# A Greasy Patch Beside an Acidic Edge: Nanobody Candidates for a MarR-Family Regulator

Some protein surfaces ask for two kinds of chemistry at once. This one has an apolar patch of leucine, alanine and tryptophan, with a cluster of acidic side chains on one side and basic ones on the other. A binder has to bury greasy surface against the first while matching charge along its edges, all within a few neighboring residues.

The target is a MarR family transcriptional regulator from a Chloroflexota bacterium, and the sequence shown may be a single domain of it. The binder is a nanobody of 115 residues. Structures and outcomes alike are computed, from models of the complex and its interface; nothing here has been measured.

Target sequence: MPGQMYDPAIQRAVLEKLARWRQLPEGDLIGMLSPVERLRYRPEALDDLEWDGLIVARDAGDERVVSITEAGEAWLRQRGGIQSEGGGAA

Starting nanobody: QVQLQESGGGLVQAGGSLRLSCAASGSGNILSLVTWYRQAPGKQREWVATMNRRGEEFYASSVEGRFTLSRDNAKNTVYLQMNSLKPEDTAVYYCNLAYRGTEYWGQGTQVTVSS

Folding the sequences together gives this model.
């Protein structure tokens, strides 16, 4: 179970935004989180997701640009298939 | 510094099996995030499967249930067991290793599935 030591709700929220928008600077990603999610957000969430292979993060000057991987999309289908942002399946 | 070598491809009849290997050269435990892709002539590269450092496995819908990843850390090798092969699986298969911020690619191994 990825993120046992991490906040799974934030990891899911991050992956959902990236699945919709494909690639975002970290600042934009944070801005798309709900107010509650932003209060819980820590930069380590991206490190954990990248370590698990669910995103790729690249430095672009002073902030990271983050993209979801196909494995990250598969993670959402397998564990979060009932979230229906963008008209998801089953 | 890291080099990847795919092997195990070949010609096989539909319904058959092959096991691909992706061997990483280098010292120490360098297997991290390993991804298999494939590319058929005239088509875009397609994601097939990913194994992460935790050993979690993710598969494309087109191969799930037929393909299985495994790894041997002592040999720095990841395997892709491909069962119930179909002509649609015909492609050059590439492994990709993401290790310490760098991606490494193998040269590819041809898989041809005849009817």
């Amino acid at each position: 179970m990825p993120g046992q030591m991490y906040d799974p709700a934030i990891q899911r929220a991050v992956l959902e935004k990236l699945a919709r928008w494909r690639q975002l600077p970290e600042g934009d990603l944070i801005g798309m989180l709900s107010p509650v999610e932003r209060l819980r957000y820590r930069p380590e969430a991206l490190d954990d997701l990248e370590w698990d292979g669910l995103i790729v993060a690249r430095d672009a000057g002073d902030e990271r640009v983050v993209s979801i991987t196909e494995a990250g999309e598969a993670w959402l289908r397998q564990r979060g298939g009932i979230q229906s942002e963008g008209g998801g399946a089953a | 510094q890291v080099q990847l070598q795919e092997s195990g491809g070949g010609l096989v009849q539909a319904g058959g099996s092959l096991r691909l290997s992706c061997a990483a050269s280098g010292s120490g435990n360098i297997l991290s995030l390993v991804t298999w892709y494939r590319q058929a002539p005239g088509k875009q590269r397609e994601w097939v499967a990913t194994m992460n450092r935790r050993g979690e496995e993710f598969y494309a819908s087109s191969v799930e249930g037929r393909f299985t990843l495994s790894r041997d850390n002592a040999k720095n090798t990841v395997y892709l067991q491909m069962n119930s092969l179909k002509p649609e699986d015909t492609a050059v298969y590439y492994c990709n290793l993401a290790y310490r911020g760098t991606e490494y690619w193998g040269q590819g191994t041809q898989v041809t599935v005849s009817s």

Residues are numbered sequentially along each chain, not by an antibody scheme. Most of the starting contacts come from the binder's CDR2. F58 sits on the target's L54, A71, A74 and W75, with T50 and the framework residue W47 close by on the same helix. R54 forms a salt bridge with the target's D52, N52 hydrogen-bonds to the backbone of D52, and R53 packs on W51. From CDR1, L33 rests on G53. Each candidate below changes the running best.

## F58 and its CDR2 neighbors

The first candidate is L33F/R53P/F58L. In the starting design these binder residues touch the target's G53, W51, and the L54/A71/A74/W75 patch, respectively. The combination is predicted to destabilize the complex strongly, and the model no longer settles on a reliable placement. Leucine may cover the patch less fully than phenylalanine, but the three changes cannot be separated. The starting design remains the running best.

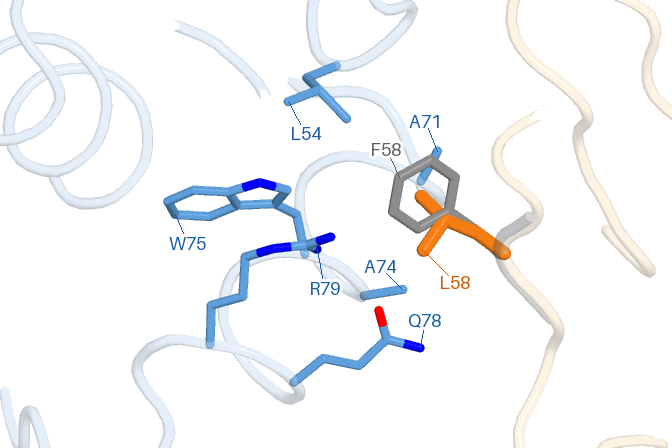
F58L, with the old side chain in gray, the new one in orange and the target's L54, A71, A74 and W75 in blue. In every panel, a dashed line is a polar contact in that particular model; the text counts only contacts that most of the models share.

Next comes R53Y/R54E/F58W. R53 packs on the target's W51, R54 pairs with D52 and also touches P2 and W51, and F58 covers the apolar patch. Computed binding drops sharply, again without a trustworthy pose. A likely contributor is R54E, which would put a negative charge where a positive one had faced D52. The candidate is set aside.

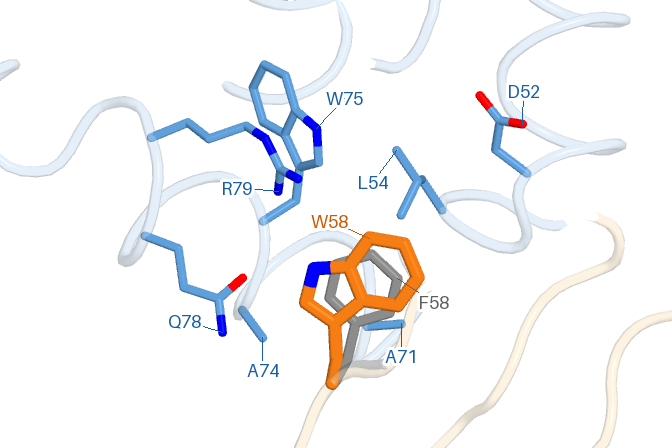
F58W laid onto the earlier pose, near the target's L54, A71, A74 and W75.

R54A/E56P/F58L changes the same stretch of CDR2. Besides the R54 and F58 contacts, it replaces E56, which makes a salt bridge with the target's R79 but also lies near the like-charged D52. This is a much poorer predicted binder, with no dependable arrangement at the interface. Alanine cannot supply the positive charge that paired with D52, which may be part of the loss. The start still leads.

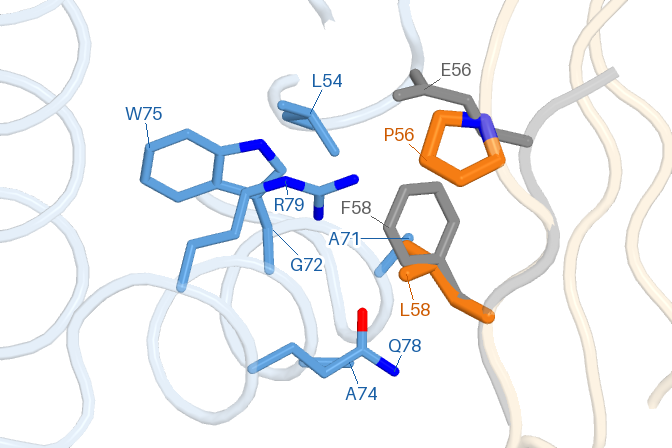
F58L and E56P laid onto the earlier pose, near the target's L54, A74, W75 and R79.

In N52H/R54F/F58V, the binder gives up N52, whose side chain hydrogen-bonds to the backbone of the target's D52, along with R54 and F58. Predicted affinity decreases by a wide margin, and the pose becomes unreliable. Valine is much smaller than phenylalanine and probably leaves the patch underfilled, though its two partners may matter as much. The running best is unchanged.

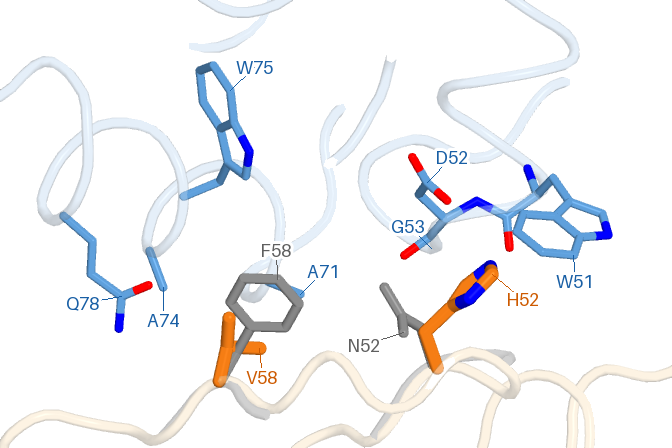
F58V and N52H laid onto the earlier pose, near the target's D52, G53, A74 and W75.

F58K/Y59E places two charged residues side by side. F58 is the patch residue; Y59 makes only marginal contact with the target's R77. The pair is expected to hurt badly, and the binder's position can no longer be predicted with confidence. Lysine's charge is a poor match for a surface of leucine, alanine and tryptophan, which may explain some of the drop. The starting design carries on.

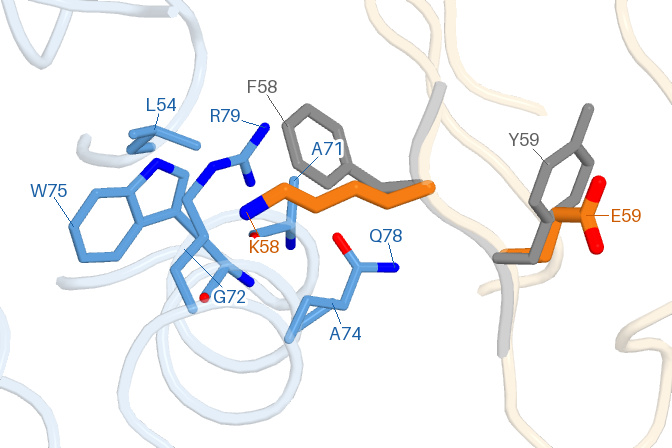
F58K and Y59E laid onto the earlier pose, near the target's L54, A71, A74 and W75.

## The far end of CDR2

E56W/E57L turns two acidic binder residues into large apolar ones. E56 has the mixed surroundings already described, a salt bridge with the target's R79 and an uncomfortable neighbor in D52, while E57 has no lasting contact. The pair is predicted to stabilize the complex, and it becomes the running best. The binder shifts: W56 now packs on the target's Y6, W75 and G81, and L57 on I82 and S84. The backbone of L57 also hydrogen-bonds to Q78 and to the backbone of I82. Apolar side chains probably suit this stretch better than two acids, though the model cannot divide the credit between them.

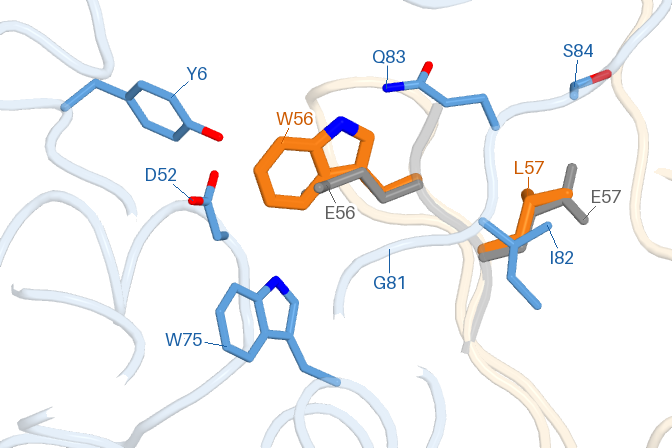
E56W and E57L, with the old binder laid onto the new pose, near the target's W75, G81, I82 and S84.

## CDR1 and CDR3, outside the contact surface

I30G/A98E/G101R mutates one CDR1 residue and two in CDR3. None of the three original residues has a steady contact with the target. Computed binding goes up, and the candidate is carried forward. Yet the new residues do not touch the target either, and R54 even loses its packing on the target's W51. The contacts leave this gain unexplained.

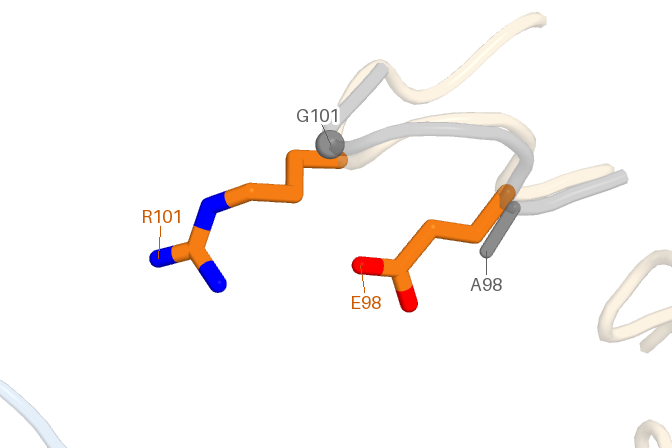
G101R and A98E, with no target residue close enough to be drawn.

## CDR2 again, from T50 to F58

N52H/F58Q returns to two familiar positions. N52 still bonds to the backbone of the target's D52, and F58 now reaches G81 as well as the patch. The candidate is predicted to be far weaker, and its pose dissolves into uncertainty. Glutamine brings a polar group to an apolar surface, a plausible cost, but N52H may contribute too. The running best holds.

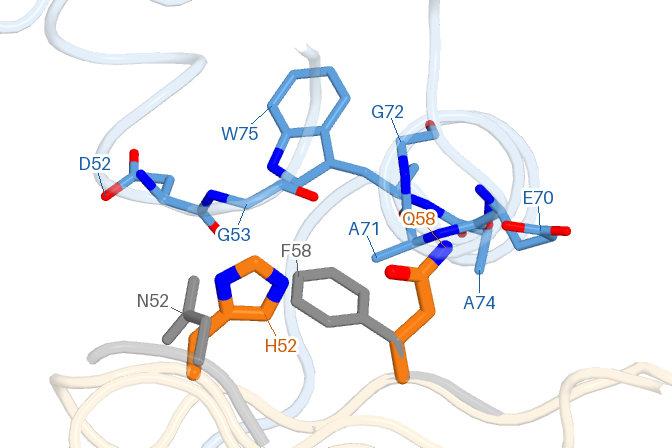
F58Q and N52H laid onto the earlier pose, near the target's D52, A71, A74 and W75.

T50I/L57E pairs a residue beside the target's A71 with the leucine that packs on I82 and S84. It is expected to hurt severely, leaving no clear binding mode. Glutamate at 57 would bring charge to a contact that had been largely apolar, a reasonable suspect; the effect of T50I cannot be told apart. Neither mutation is kept.

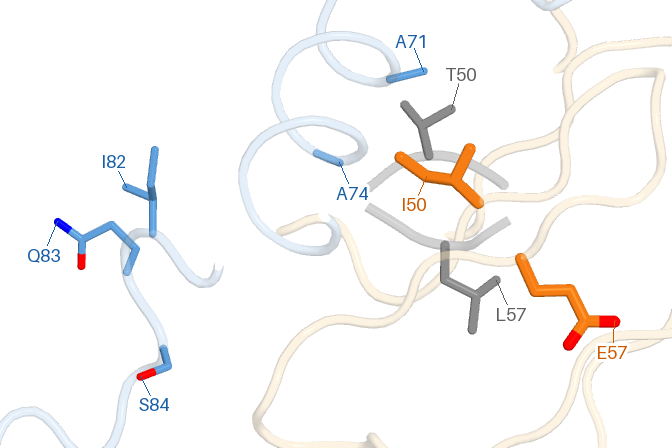
L57E and T50I, near the target's A71, A74, I82 and S84.

G55T/F58M changes a glycine that only grazes the target's I82, Q83 and S84, together with the patch phenylalanine. Predicted affinity decreases, though less steeply than in the other candidates that altered F58. Here the pose stays readable: M58 keeps L54, A71, A74 and W75 but not G81, and T55 makes no steady contact. The binder shifts, and L57 loses both backbone hydrogen bonds and its packing on I82. Those losses probably matter more than the modest change at the patch. The previous design stays in front.

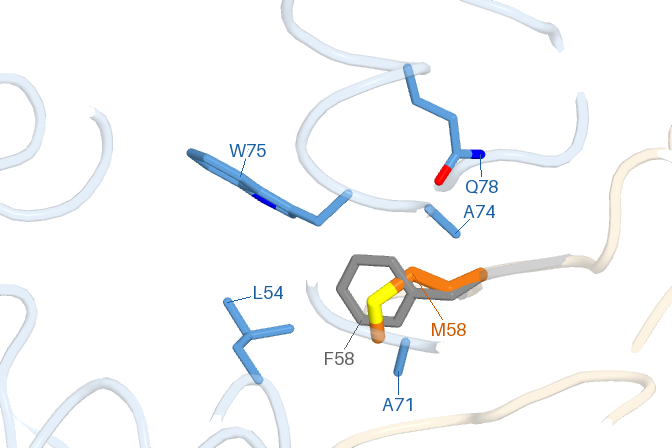
F58M, with the old binder laid onto the new pose, near the target's L54, A71, A74 and W75.

L57I/F58Y looks conservative: one branched apolar residue for another, and one aromatic for another. L57 holds the I82 and S84 contacts and the backbone bonds to Q78 and I82, while F58 covers the patch. Even so, the pair is a much poorer predicted binder, and its placement is unreliable. Tyrosine's hydroxyl adds polarity where the target is greasy, which may count against it, but L57I could be equally responsible. The running best is retained.

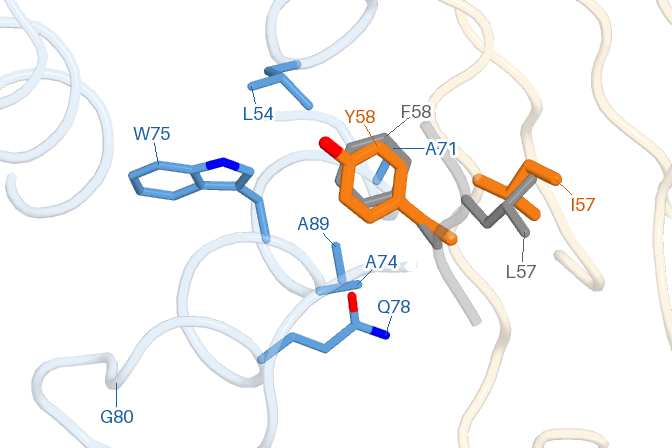
F58Y and L57I, near the target's L54, A74, W75 and Q78.

R53Y/R54W removes two arginines. The side chain of R53 hydrogen-bonds to the backbone of the target's W51 and packs on that residue, and R54 holds its salt bridge with D52. Computed binding falls steeply, with no firm pose to inspect. Losing positive charge beside an acidic edge is the simplest explanation, since neither aromatic can replace the salt bridge. This pair goes no further.

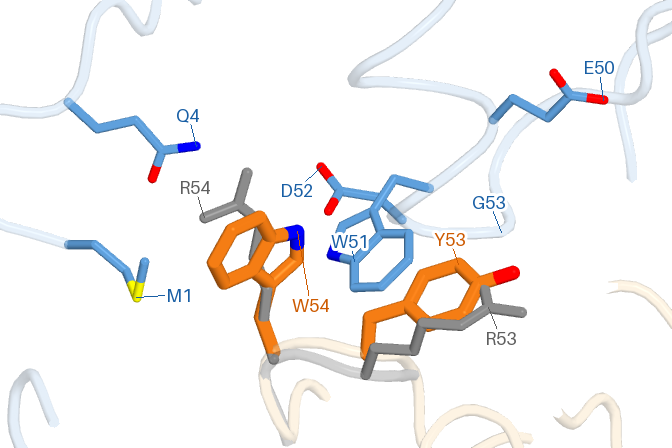
R54W and R53Y laid onto the earlier pose, near the target's E50, W51 and D52.

## CDR1 and the D52 contact

S32A/V34I/N52S combines two CDR1 mutations at residues with no steady target contact and a trim at N52, which bonds to the backbone of the target's D52 and packs on it. The candidate is a better predicted binder and becomes the running best. S52 still hydrogen-bonds to D52 and packs there. Nearby, the backbone of R53 gains a hydrogen bond to D52, and R54 adds packing on Q4 and a salt bridge with D48. The smaller polar serine may let the arginines sit closer to the acids, but the silent CDR1 changes cannot be ruled out as contributors.

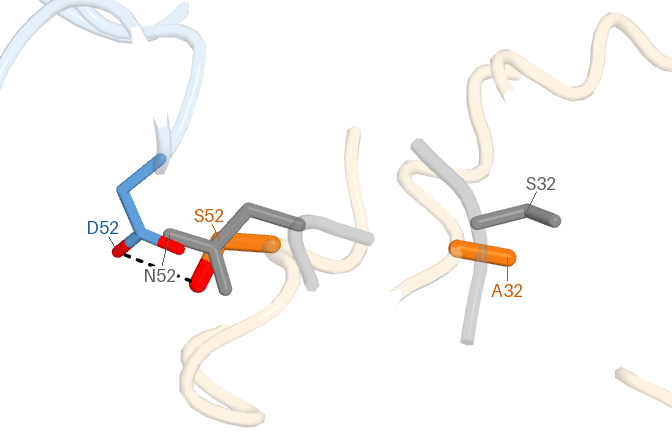
N52S and S32A, near the target's D52.

## Charge, loop and patch together

R54H/G55N/L57T touches three parts of the loop. R54 now spans the target's G3, Q4, W51 and D52, with salt bridges to D48 and D52; G55 only brushes I82 and S84; L57 keeps its packing and backbone bonds. The trio is predicted to destabilize the complex greatly. H54 retains hydrogen bonds to D52 but loses both salt bridges and the wider packing. T57 scarcely meets Q78, and N55 has no steady contact. W56 picks up Q4 but drops G81, while F58 loses A74 and G81. Histidine's weaker positive character is one likely factor among several. The running best stands.

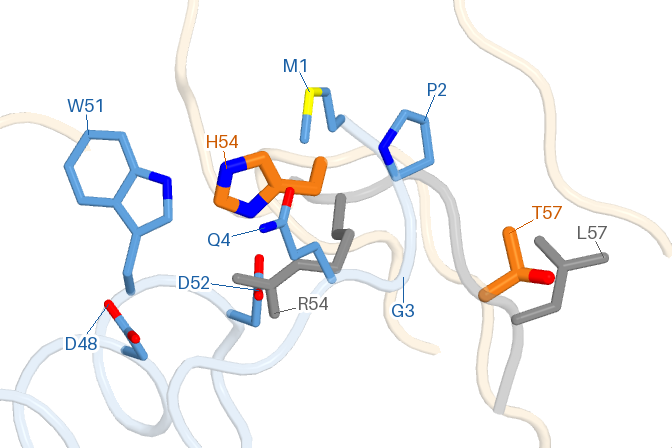
R54H and L57T, near the target's Q4, D48, W51 and D52.

W56Y/F58Q alters two neighbors on the greasy side. W56 now packs on the target's M5, W75 and G81, and F58 on the patch and G81. Predicted affinity falls a long way, and the pose is lost. Both replacements are more polar than what they displace, which fits poorly with these apolar neighbors. The design is not carried forward.

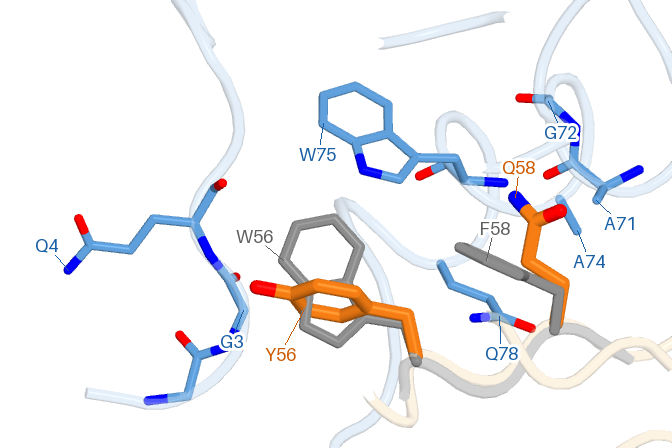
W56Y and F58Q laid onto the earlier pose, near the target's A71, A74, W75 and Q78.

L33G/S52K pairs the CDR1 leucine on the target's G53 with the serine that bonds to D52. The outcome is a large predicted loss without a convincing pose. Lysine's positive charge might have been expected to suit D52, so charge alone does not explain the result; glycine at 33 also removes an apolar side chain from the interface. The running best remains.

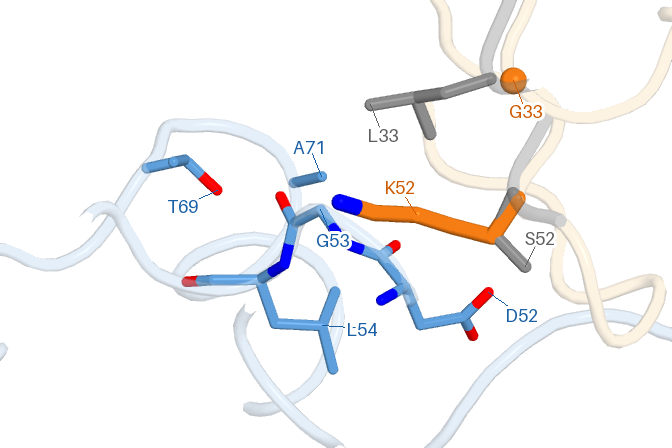
S52K and L33G laid onto the earlier pose, near the target's D52, G53 and L54.

L33W/S52P/R54K changes both of those positions again and swaps arginine for another basic residue. The starting contacts are the same: G53 for L33, D52 for S52, and the D48/D52 salt bridges plus G3, Q4 and W51 for R54. The complex is expected to be far less stable, and its geometry is uncertain. Proline has no polar side chain to replace serine's hydrogen bond, one possible cause. Keeping a positive charge at 54 is not enough to rescue this combination, which is dropped.

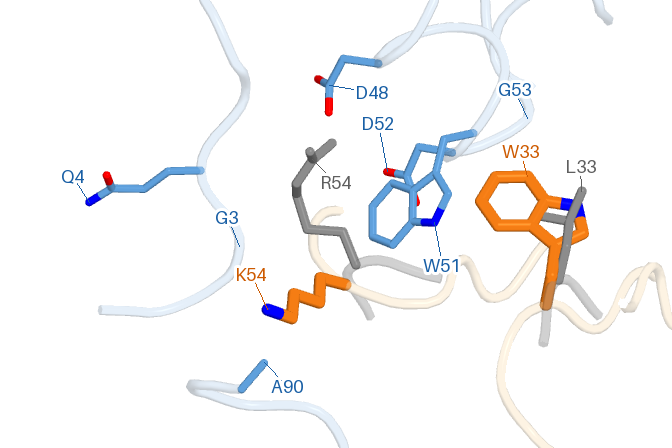
R54K and L33W laid onto the earlier pose, near the target's D48, W51, D52 and G53.

L33Y/F58L/Y59R changes L33, the patch residue and Y59, whose backbone hydrogen-bonds to the target's R77 and Q78 while its side chain packs on I82. Computed binding goes down heavily, although a pose survives. Y33 touches D52 and G53, L58 loses L54 and G81, and R59 keeps the backbone bonds but not I82. As the binder shifts, T50 leaves A71, S52 no longer packs on D52, and R54 trades G3 for Y6. Reduced apolar coverage around residue 58 offers a partial explanation. The earlier design keeps its place.

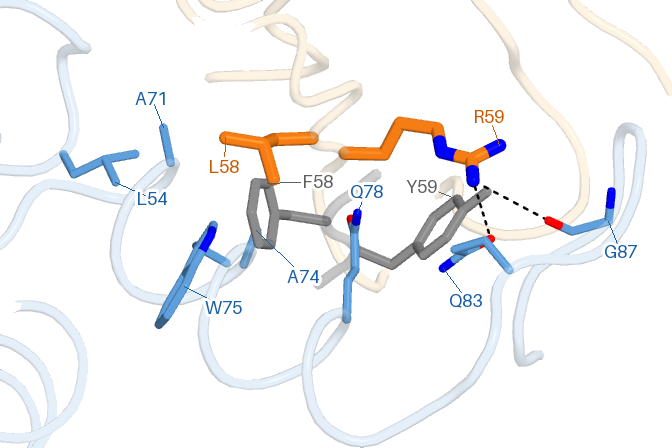
F58L and Y59R, near the target's L54, A71, A74 and W75.

S52Y/G55L/Y59E enlarges two small residues and adds an acid. S52 bonds to the target's D52, G55 barely reaches I82 and S84, and Y59 has the contacts just described. This too is a far poorer predicted binder, and no stable arrangement emerges. Tyrosine is much bulkier than serine and may crowd the space at D52, but the other two changes could also be to blame. It does not replace the running best.

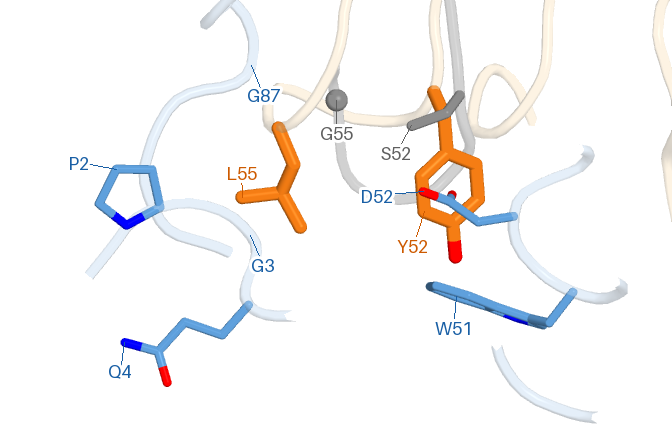
S52Y and G55L laid onto the earlier pose, near the target's Q4, W51 and D52.

## The whole interface

The overall best is the S32A/V34I/N52S candidate, which also carries E56W/E57L and I30G/A98E/G101R. It is predicted to bind far better than the starting design.

Final nanobody: QVQLQESGGGLVQAGGSLRLSCAASGSGNGLALITWYRQAPGKQREWVATMSRRGWLFYASSVEGRFTLSRDNAKNTVYLQMNSLKPEDTAVYYCNLEYRRTEYWGQGTQVTVSS

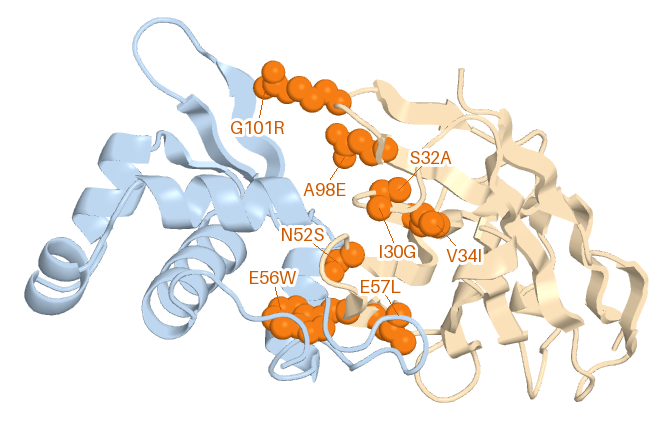
The whole final complex, with the target in pale blue, the binder in pale orange and the changed side chains as orange spheres.

What the predictions favor is a CDR2 with a distinct job at each position. Residue 58 faces the target's L54, A71, A74 and W75, and phenylalanine is the preferred occupant: every candidate that replaced it lost, whether with smaller, larger, polar or charged residues. Methionine came in the mildest of those losses. Beside it, apolar W56 and L57 serve the target's W75, G81 and I82 better than the original acids did, as a pair. Later changes to either residue accompanied large losses.

On the acidic side, arginine at 54 answers the target's D48 and D52. No substitute held up there, not even lysine, so size and reach may matter along with charge. R53 supports it at W51 and D52. Position 52 seems to want a small polar residue: serine arrived in a favorable combination, while histidine, lysine, proline and tyrosine all appeared in losing ones. Leucine at 33, threonine at 50, glycine at 55 and tyrosine at 59 are also best left alone on this evidence.

The framework residues W47, S61 and E64 were never varied. The model shows W47 on the target's E70, A71 and A74, and the other two bonded to R77, so they are reasonable to keep.

The things to avoid are acids facing D48 and D52, polar or charged groups on the greasy patch, and bulk at residue 52. These lessons keep some doubt, because every candidate joined at least two mutations and no position was tested alone. The gain from the CDR1 and CDR3 changes has no visible cause in the contacts. Whether any of these nanobodies really binds remains unknown.